# Mutating a minibinder against a Microbacteriaceae effector binding domain

A phenylalanine, grouped with valine, proline and leucine side chains, marks a hydrophobic patch on the target, a bacterial transcription activator effector binding domain-containing protein from Microbacteriaceae. A 77-residue minibinder meets this patch with a loop and lays a strand along nearby target backbone.

Target sequence: MPDPTVQSPAFLTHKTVHSAVVRGIDVPVEDMIRFLDAAFSALRAASDAAAIAVDGSGFTVYHTELEGNIRVDAGYPLIAQLDGPIEFNGVTIEPGELEGGDLARAVFVGPYSELRGAWLEFLEGLEAQGKTPAMPYVEVYRALPSPVADPSALRTDLFAYV

Starting binder sequence: SPELSEVYAEPTGVDEEEGVIYYDVTIEDENGEEKTFEVTLDVNSIWYSAPAEDGDAIIYAEVVKDKIQVFGVRPAQ

Here is the predicted structure of the unmutated complex.
Amino acid sequence: MPDPTVQSPAFLTHKTVHSAVVRGIDVPVEDMIRFLDAAFSALRAASDAAAIAVDGSGFTVYHTELEGNIRVDAGYPLIAQLDGPIEFNGVTIEPGELEGGDLARAVFVGPYSELRGAWLEFLEGLEAQGKTPAMPYVEVYRALPSPVADPSALRTDLFAYV
Amino acid sequence: SPELSEVYAEPTGVDEEEGVIYYDVTIEDENGEEKTFEVTLDVNSIWYSAPAEDGDAIIYAEVVKDKIQVFGVRPAQ
């Protein structure tokens, strides 16, 4: 088997947080990257206009397996709850929540092209420890200290409910 | 602008029962004016790495229209 690309998981309990989300319903999996790029561009435009008050890293929530048509959200956590839907760049941004609960976390360092493998290793490792990881799965994209072009240095935190 | 401000911050208070750390963050707004904001971080939040053991943090933020937005937190080393 190849060497693990994911550190041993940590466990935490997190509180429900309010978020601004762009919901992707029935997104063909081959369009997922295009959807997420447009979604995060709109979310950033909203933050630049102070239409949302961002309080943390951008995230993706996977509600389904990544095959066929998927259900996926892009978002940012908020300082204050969004009152209702808003539009930026032709994209609807909605109030959302990331429901509190018990999570397993893994840290992945590497290019986004390796994320699927990292998820598989993370989830299989949890099952081997007797955990039953559950959707939704959450990816959190950490801000880097500087603009680094090297994809091998990207950090993405992976979360699964347990 | 694609770059966030990077601010070293020491805690101004800690509420251990609630798991919250308080910071005063001084940062330039979109007009180049220096502003100071109170930022609260929940240590159990999934949106950032934990700050250092003494609470010192590097906070990645920007200010638009007198509102601070925090995009990331890392331990200060």
């Amino acid at each position: 088997m190849p060497d693990p690309t994911v550190q041993s998981p940590a466990f935490l309990t997190h509180k429900t947080v309010h978020s601004a989300v762009v919901r992707g319903i029935d997104v063909p999996v081959e369009d997922m990257i295009r959807f997420l790029d447009a979604a995060f561009s709109a979310l950033r435009a909203a933050s630049d206009a102070a239409a949302i008050a961002v309080d943390g890293s951008g995230f993706t929530v996977y509600h389904t397996e990544l095959e066929g048509n998927i259900r996926v959200d892009a978002g940012y956590p908020l300082i204050a709850q969004l009152d209702g839907p808003i539009e930026f760049n032709g994209v609807t941004i909605e109030p959302g929540e990331l429901e509190g609960g018990d999570l397993a976390r893994a840290v992945f360092v590497g290019p986004y092209s390796e994320l699927r493998g990292a998820w598989l290793e993370f989830l299989e490792g949890l099952e081997a420890q007797g955990k039953t990881p559950a959707m939704p799965y959450v990816e959190v994209y950490r801000a880097l200290p500087s603009p680094v072009a090297d994809p091998s240095a990207l950090r993405t935190d992976l979360f699964a409910y347990v | 602008s694609p770059e966030l401000s990077e601010v070293y911050a020491e805690p101004t208070g800690v509420d251990e029962e609630e798991g919250v750390i308080y910071y005063d963050v001084t940062i330039e707004d979109e007009n180049g004016e220096e502003k100071t904001f109170e930022v609260t971080l929940d240590v159990n939040s999934i949106w950032y790495s934990a700050p250092a053991e003494d609470g010192d943090a590097i906070i990645y933020a920007e200010v638009v229209k007198d509102k601070i937005q925090v995009f990331g937190v890392r331990p200060a080393q």

All structures and mutation effects here are computed, not measured, and rest on how a model judges each predicted interface. Every design is made from, and compared with, the incumbent, the best design so far.

## Gln69Tyr

Problem: What happens when tyrosine replaces binder Gln69, on the sixth strand?

Solution: Predicted binding is much weaker. The glutamine rests against target Ser47, Ala53 and Val54 and hydrogen-bonds to the backbone of Ser47 and Val54. The mutant cannot be placed reliably, perhaps because a rigid ring cannot reproduce those bonds.

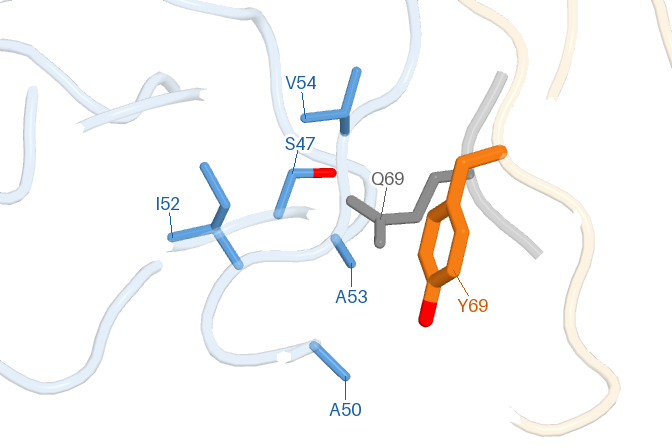
Gln69Tyr, with the old side chain gray, the new one orange, and target residues including Ser47, Ala53 and Val54 blue. The close-ups each come from a single predicted structure, whose polar contacts are dashed; the text follows the consensus of the predictions, so the two can differ.

## Val70His

Problem: How does histidine fare at the next strand position, binder Val70?

Solution: The mutation is predicted to be deleterious. Valine pairs its backbone with target Val54 and Gly56. Histidine adds a hydrogen bond to target Asp55 but loses the Val54 pairing, while binder Trp47 and Phe71 lose backbone bonds to target Ser57. The new bond apparently does not repay the disruption.

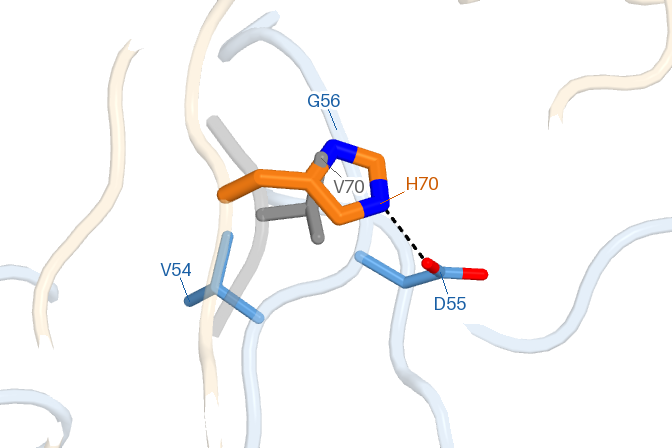
Val70His beside target Val54, Asp55 and Gly56.

## Tyr48Glu and Gln69Trp

Problem: Binder loop residue Tyr48 becomes glutamate and Gln69 becomes tryptophan. What follows?

Solution: Predicted binding is far weaker, with no dependable arrangement of the complex. Tyr48 only grazes target Arg142, whereas Gln69 bonds to target backbone. Another aromatic ring at position 69 is a plausible cause, but the mutations are not separated.

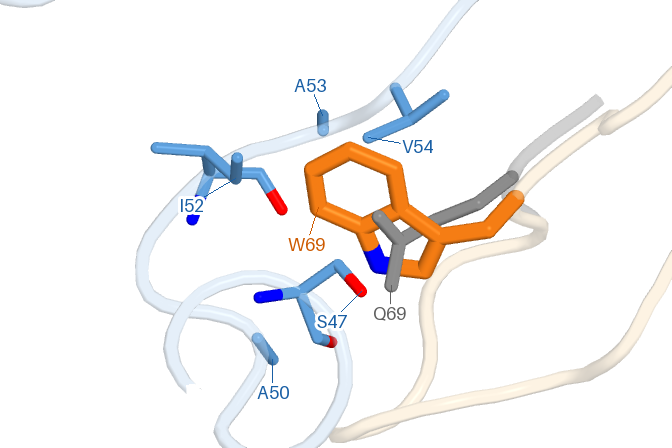
Gln69Trp, overlaid on the earlier pose, near target Ser47, Ala53 and Val54.

## Asn44Gly and Val70Tyr

Problem: What comes of glycine at binder loop position 44 together with tyrosine at 70?

Solution: The pair is predicted to be strongly deleterious, and the binder's placement becomes uncertain. Asn44 lies lightly against target Leu12, Thr13 and His14. Glycine may loosen that loop, or tyrosine may crowd the backbone pairing at binder position 70.

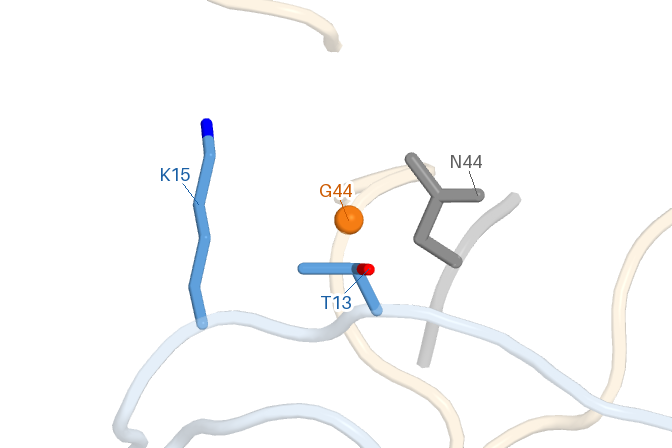
Asn44Gly near target Thr13 and Lys15.

## Tyr60Gly

Problem: What is the effect of removing the side chain of binder Tyr60, on the fifth strand?

Solution: Predicted binding is weaker. The tyrosine covers target Ala143, Leu144 and Pro145, and without it no reliable complex emerges. Glycine offers no ring to stack against proline and may also destabilize the strand.

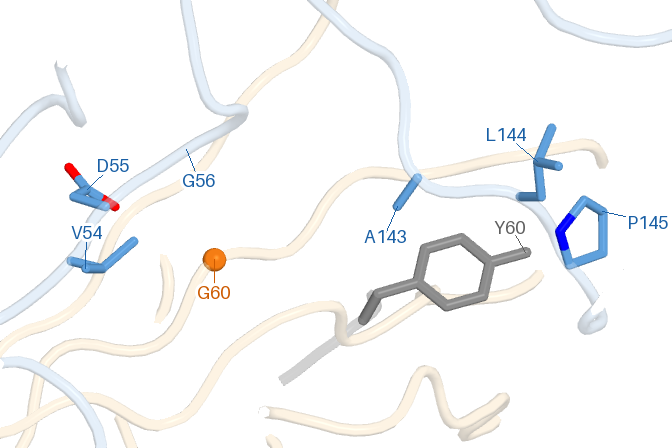
Tyr60Gly, overlaid on the earlier pose, near target Ala143, Leu144 and Pro145.

## Arg74Val

Problem: How does valine compare with binder Arg74, on the sixth strand?

Solution: The exchange is predicted to be neutral. Arginine only skims target Ala143 and Pro145, and valine makes no consistent contact, so little seems to be at stake. The starting design remains the incumbent.

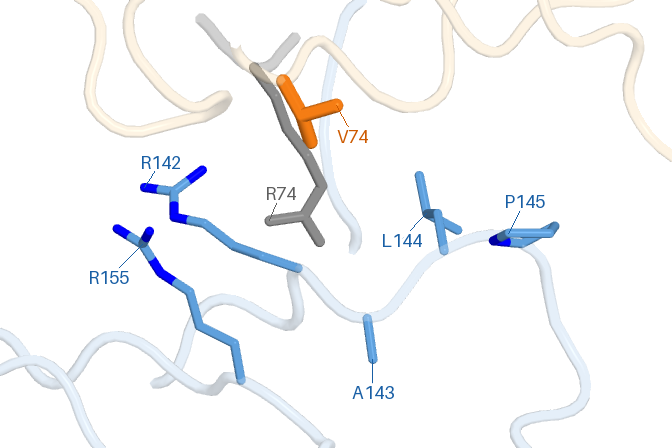
Arg74Val near target Arg142, Ala143 and Pro145.

## Ile46Gln and Phe71Ser

Problem: What if binder loop residue Ile46 becomes glutamine and sixth-strand Phe71 becomes serine?

Solution: Predicted binding is much weaker, without a trustworthy placement. Ile46 nestles against target His14, Leu98, Leu103 and Phe159, and Phe71 against target Arg44, Val54 and Tyr76. Both replacements are polar, so lost hydrophobic contact at either position could be responsible.

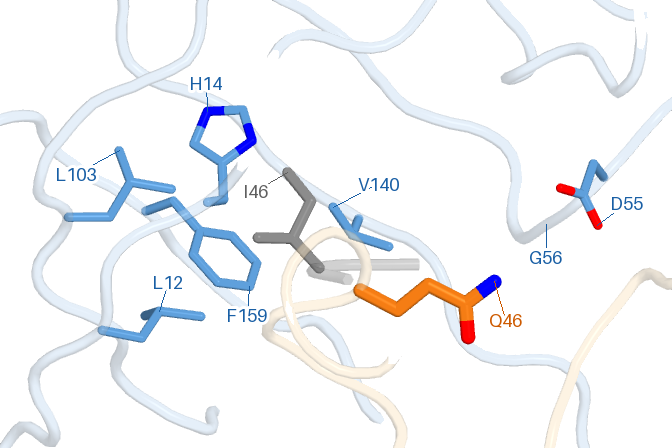
Ile46Gln, overlaid on the earlier pose, near target His14, Leu103 and Phe159.

## Ser49Asp

Problem: What does a negative charge do in place of binder loop residue Ser49?

Solution: Predicted binding is stronger. Serine scarcely reaches target Arg142 and Arg155, whereas aspartate lies against Arg155 and forms a salt bridge. A carboxylate appears to suit this basic patch, and this design becomes the incumbent.

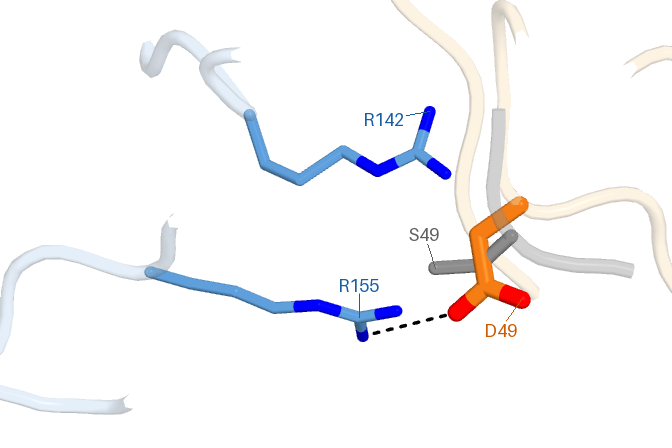
Ser49Asp beside target Arg142 and Arg155.

## Val20Glu and Trp47Phe

Problem: Binder Val20, on the third strand, becomes glutamate, and loop residue Trp47 becomes phenylalanine. What results?

Solution: The pair is predicted to be strongly beneficial, and both mutations are carried forward. Like tryptophan, phenylalanine contacts target Val17, Phe59, Pro77, Leu98 and Val140, and it also meets Gly56. Glu20 brushes target Lys15, where valine had no lasting contact, and binder Asp49 gains a salt bridge to target Arg142, although binder Glu62 loses one to target Arg44. The smaller ring may seat the loop better, but neither mutation is tested alone.

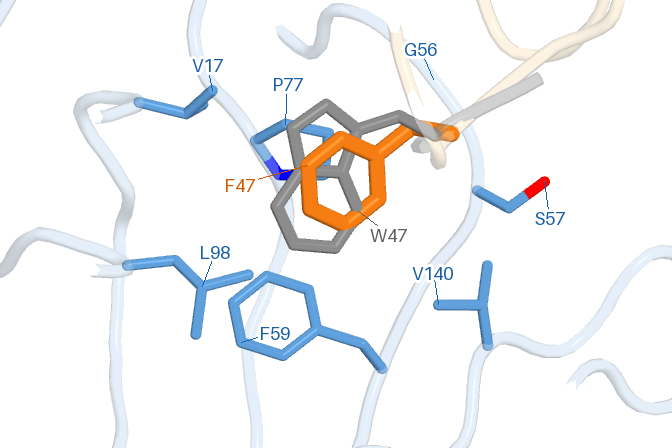
Trp47Phe among target Val17, Phe59, Pro77, Leu98 and Val140.

## Asn44Leu

Problem: How does leucine perform in place of binder Asn44?

Solution: Predicted binding is weaker. Light contact with target residues 12 to 14 gives way to packing against Lys15. Some contacts appear elsewhere, but binder Tyr48 and Asp49 both lose their bonds to target Arg142, suggesting an unfavorable shift of the loop.

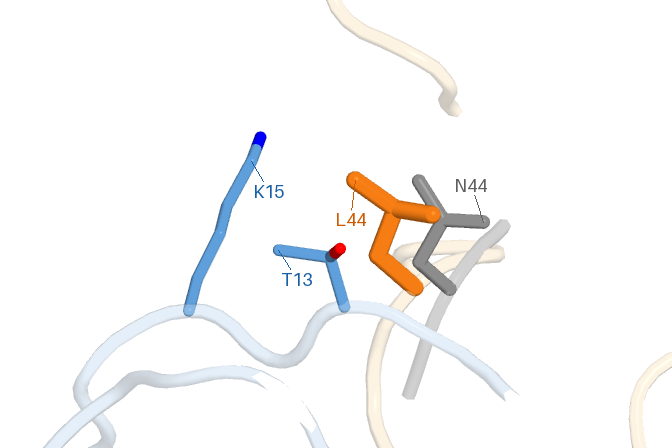
Asn44Leu near target Thr13 and Lys15.

## Pro2Trp, Phe47Lys and Asp49Ile

Problem: What do tryptophan at 2, lysine at 47 and isoleucine at 49, all binder loop positions, do together?

Solution: They are predicted to be highly deleterious, leaving the binding geometry unresolved. Pro2 has no regular target contact, but Phe47 occupies the hydrophobic patch and Asp49 bridges target Arg142 and Arg155. Burying a charge and removing those salt bridges are both likely costs.

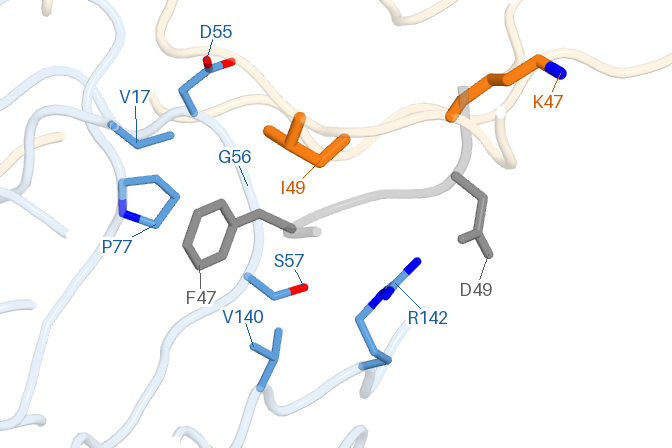
Phe47Lys and Asp49Ile, overlaid on the earlier pose, near target Val17, Val140 and Arg142.

## Tyr48Gln and Val70Gln

Problem: What happens with glutamine at both binder positions 48 and 70?

Solution: Predicted binding is far weaker. Both glutamines hydrogen-bond to target Asp55, and position 70 keeps its backbone pairing. However, the tyrosine's packing against Asp55 and its backbone bond to target Arg142 disappear, as does the bridge from binder Asp49 to Arg142. The added hydrogen bonds seem a poor substitute.

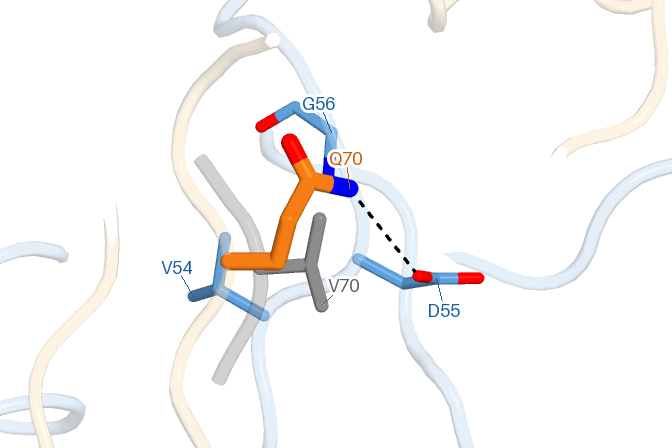
Val70Gln beside target Val54, Asp55 and Gly56.

## Phe47Asn, Asp49Ser and Gln69Tyr

Problem: How does the binder respond to asparagine at 47, serine at 49 and tyrosine at 69?

Solution: The combination is predicted to be severely deleterious, and no convincing complex forms. It removes the ring from the hydrophobic patch, the charge facing the arginines and the amide bonded to target backbone. Each loss may contribute.

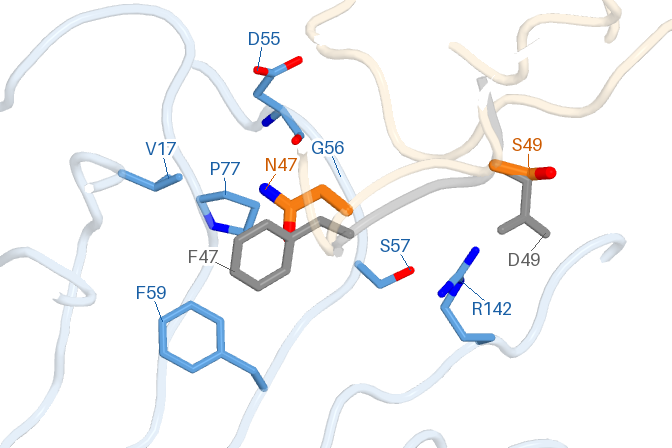
Phe47Asn and Asp49Ser, overlaid on the earlier pose, near target Phe59, Pro77 and Arg142.

## Ile46Gln

Problem: What does glutamine at binder position 46 do on its own?

Solution: Predicted binding is much weaker, and the binder finds no dependable position. In the incumbent, isoleucine sits against target His14, Leu103 and Phe159. A polar amide probably matches this largely nonpolar surface poorly.

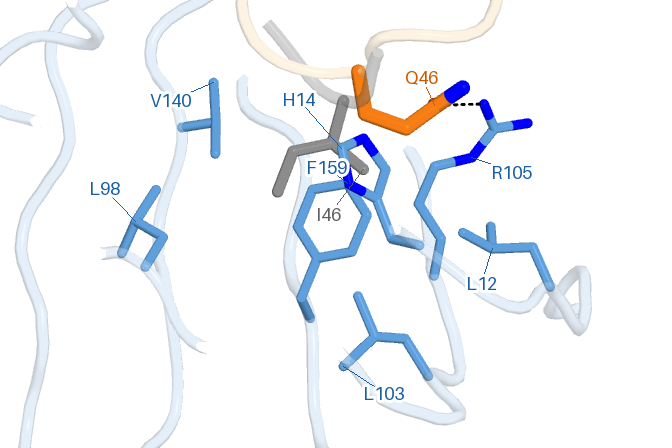
Ile46Gln near target His14, Leu103 and Phe159.

## Ile68Leu

Problem: What follows when binder Ile68, on the sixth strand, becomes leucine?

Solution: Predicted binding is essentially unchanged, and the incumbent stays. Either side chain only skirts target Ala53 and Ile79. Binder Tyr48 loses its backbone bond to target Arg142, apparently at little cost.

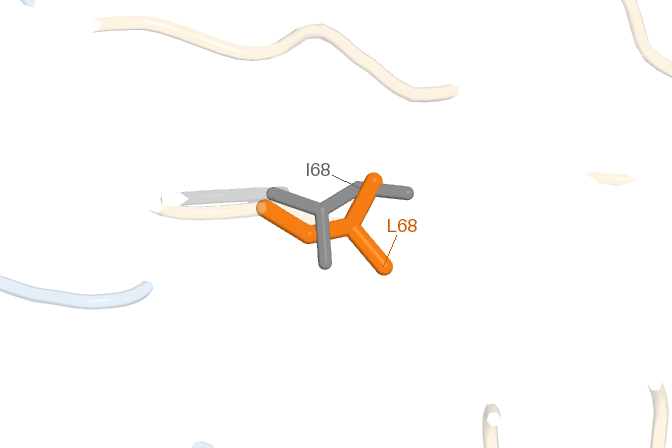
Ile68Leu, with no target residue close enough to be drawn.

## Asp49Ser

Problem: What if binder Asp49 alone returns to serine?

Solution: The reversal is predicted to be strongly deleterious. Salt bridges to target Arg142 and Arg155 dwindle to glancing contacts, which supports the inference that negative charge matters here.

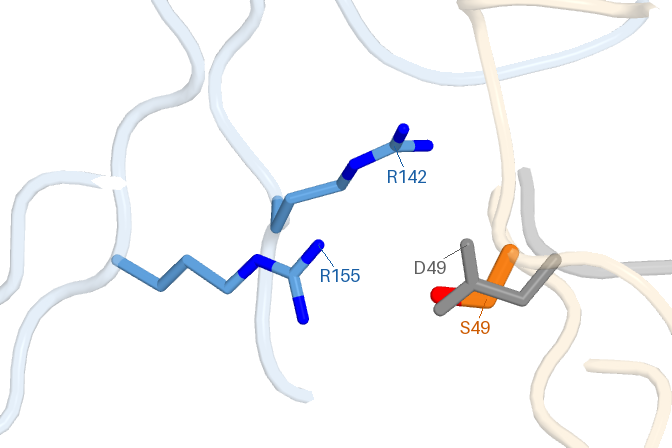
Asp49Ser beside target Arg142 and Arg155.

## Phe71Asn

Problem: How does asparagine compare with binder Phe71?

Solution: Predicted binding is weaker. Phenylalanine leans on target Val54, which asparagine hardly reaches. Binder Gln69 also loses its hold on Val54, and binder Lys67 its bond to the backbone of target Ala50, so the ring may help seat the whole strand.

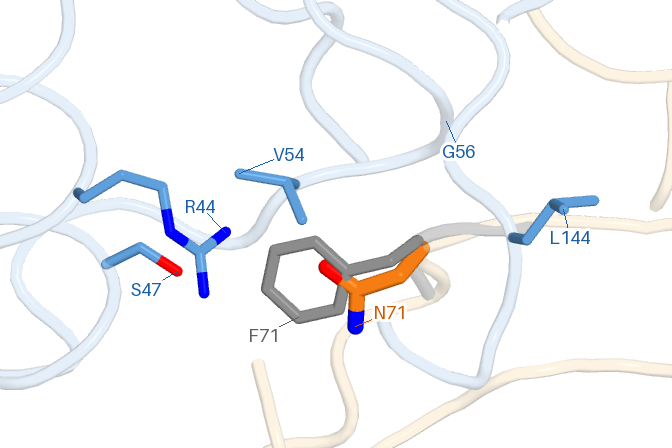
Phe71Asn near target Arg44, Val54 and Gly56.

## Glu62Arg, Lys67Val and Val70Ile

Problem: Binder Glu62, on the fifth strand, becomes arginine, while sixth-strand Lys67 and Val70 become valine and isoleucine. What is the result?

Solution: The set is predicted to be beneficial and becomes the incumbent. Glu62 sits near the like charge of target Asp48, whereas arginine forms a salt bridge with it and hydrogen-bonds to target Ser47. Val67 gives up lysine's bond to the backbone of target Ala50 but contacts both Ala50 and Ala53, and Ile70 preserves the backbone pairing. Charge reversal is an attractive explanation, though no design isolates it.

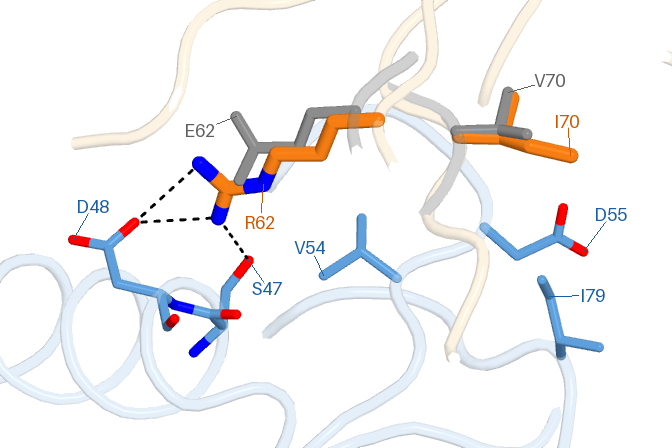
Val70Ile and Glu62Arg near target Ser47, Asp48 and Val54.

## Tyr48Gln

Problem: What does glutamine at binder position 48 do by itself?

Solution: Predicted binding is far weaker. Glutamine hydrogen-bonds to target Asp55 where tyrosine lay against it, and the backbone bond to target Arg142 goes. Salt bridges from binder Asp49 to Arg142 and from binder Glu20 to target Lys15 also vanish, although binder Glu18 gains one to Lys15. The ring may help hold the loop in place.

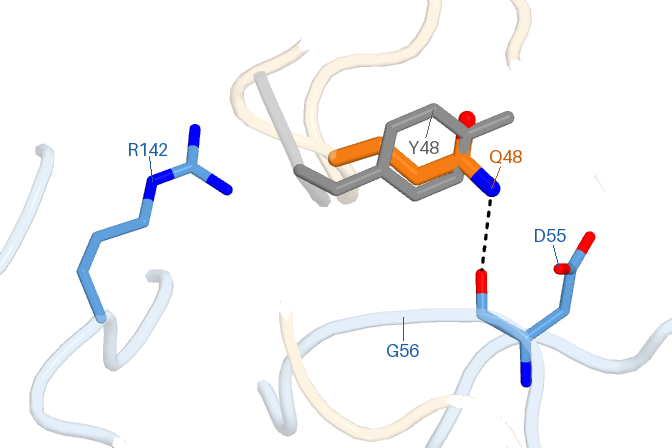
Tyr48Gln near target Asp55, Gly56 and Arg142.

## The design with Val20Glu, Trp47Phe, Ser49Asp, Glu62Arg, Lys67Val and Val70Ile

The best design carries these six mutations, and its predicted binding is far stronger than the start's, with a confidently modelled interface.

Final binder sequence: SPELSEVYAEPTGVDEEEGEIYYDVTIEDENGEEKTFEVTLDVNSIFYDAPAEDGDAIIYARVVKDVIQIFGVRPAQ

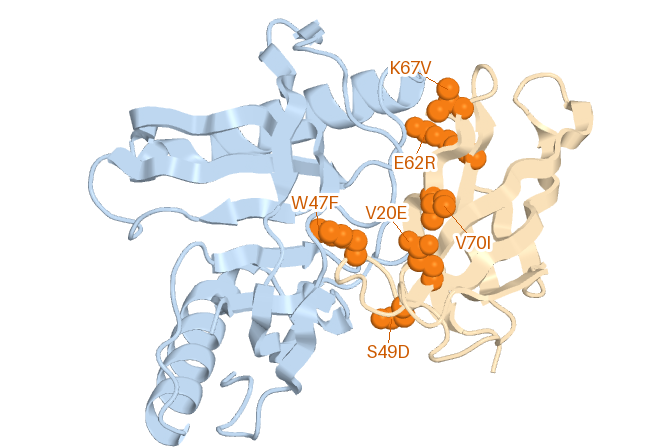
The final complex, with the target pale blue, the binder pale orange and the mutated side chains as orange spheres.

The predictions favor a binder loop with isoleucine at 46 and phenylalanine at 47 for the target's hydrophobic surface, tyrosine at 48 against target Asp55, and aspartate at 49 for target Arg142 and Arg155. On the binder's strands, they favor glutamine at 69 to bond with target backbone, a β-branched valine or isoleucine at 70 for strand pairing, and aromatic rings at 60 and 71. Binder Arg62 and Glu20 complement target Asp48 and Lys15, though each is supported only in combination.

The predictions disfavor polar replacements at binder positions 46 to 48, loss of the charge at 49, rings at 69 or 70, and leucine at 44. Extra hydrogen bonds to target Asp55 do not appear worth disturbing the packing, salt bridges or backbone pairing around it.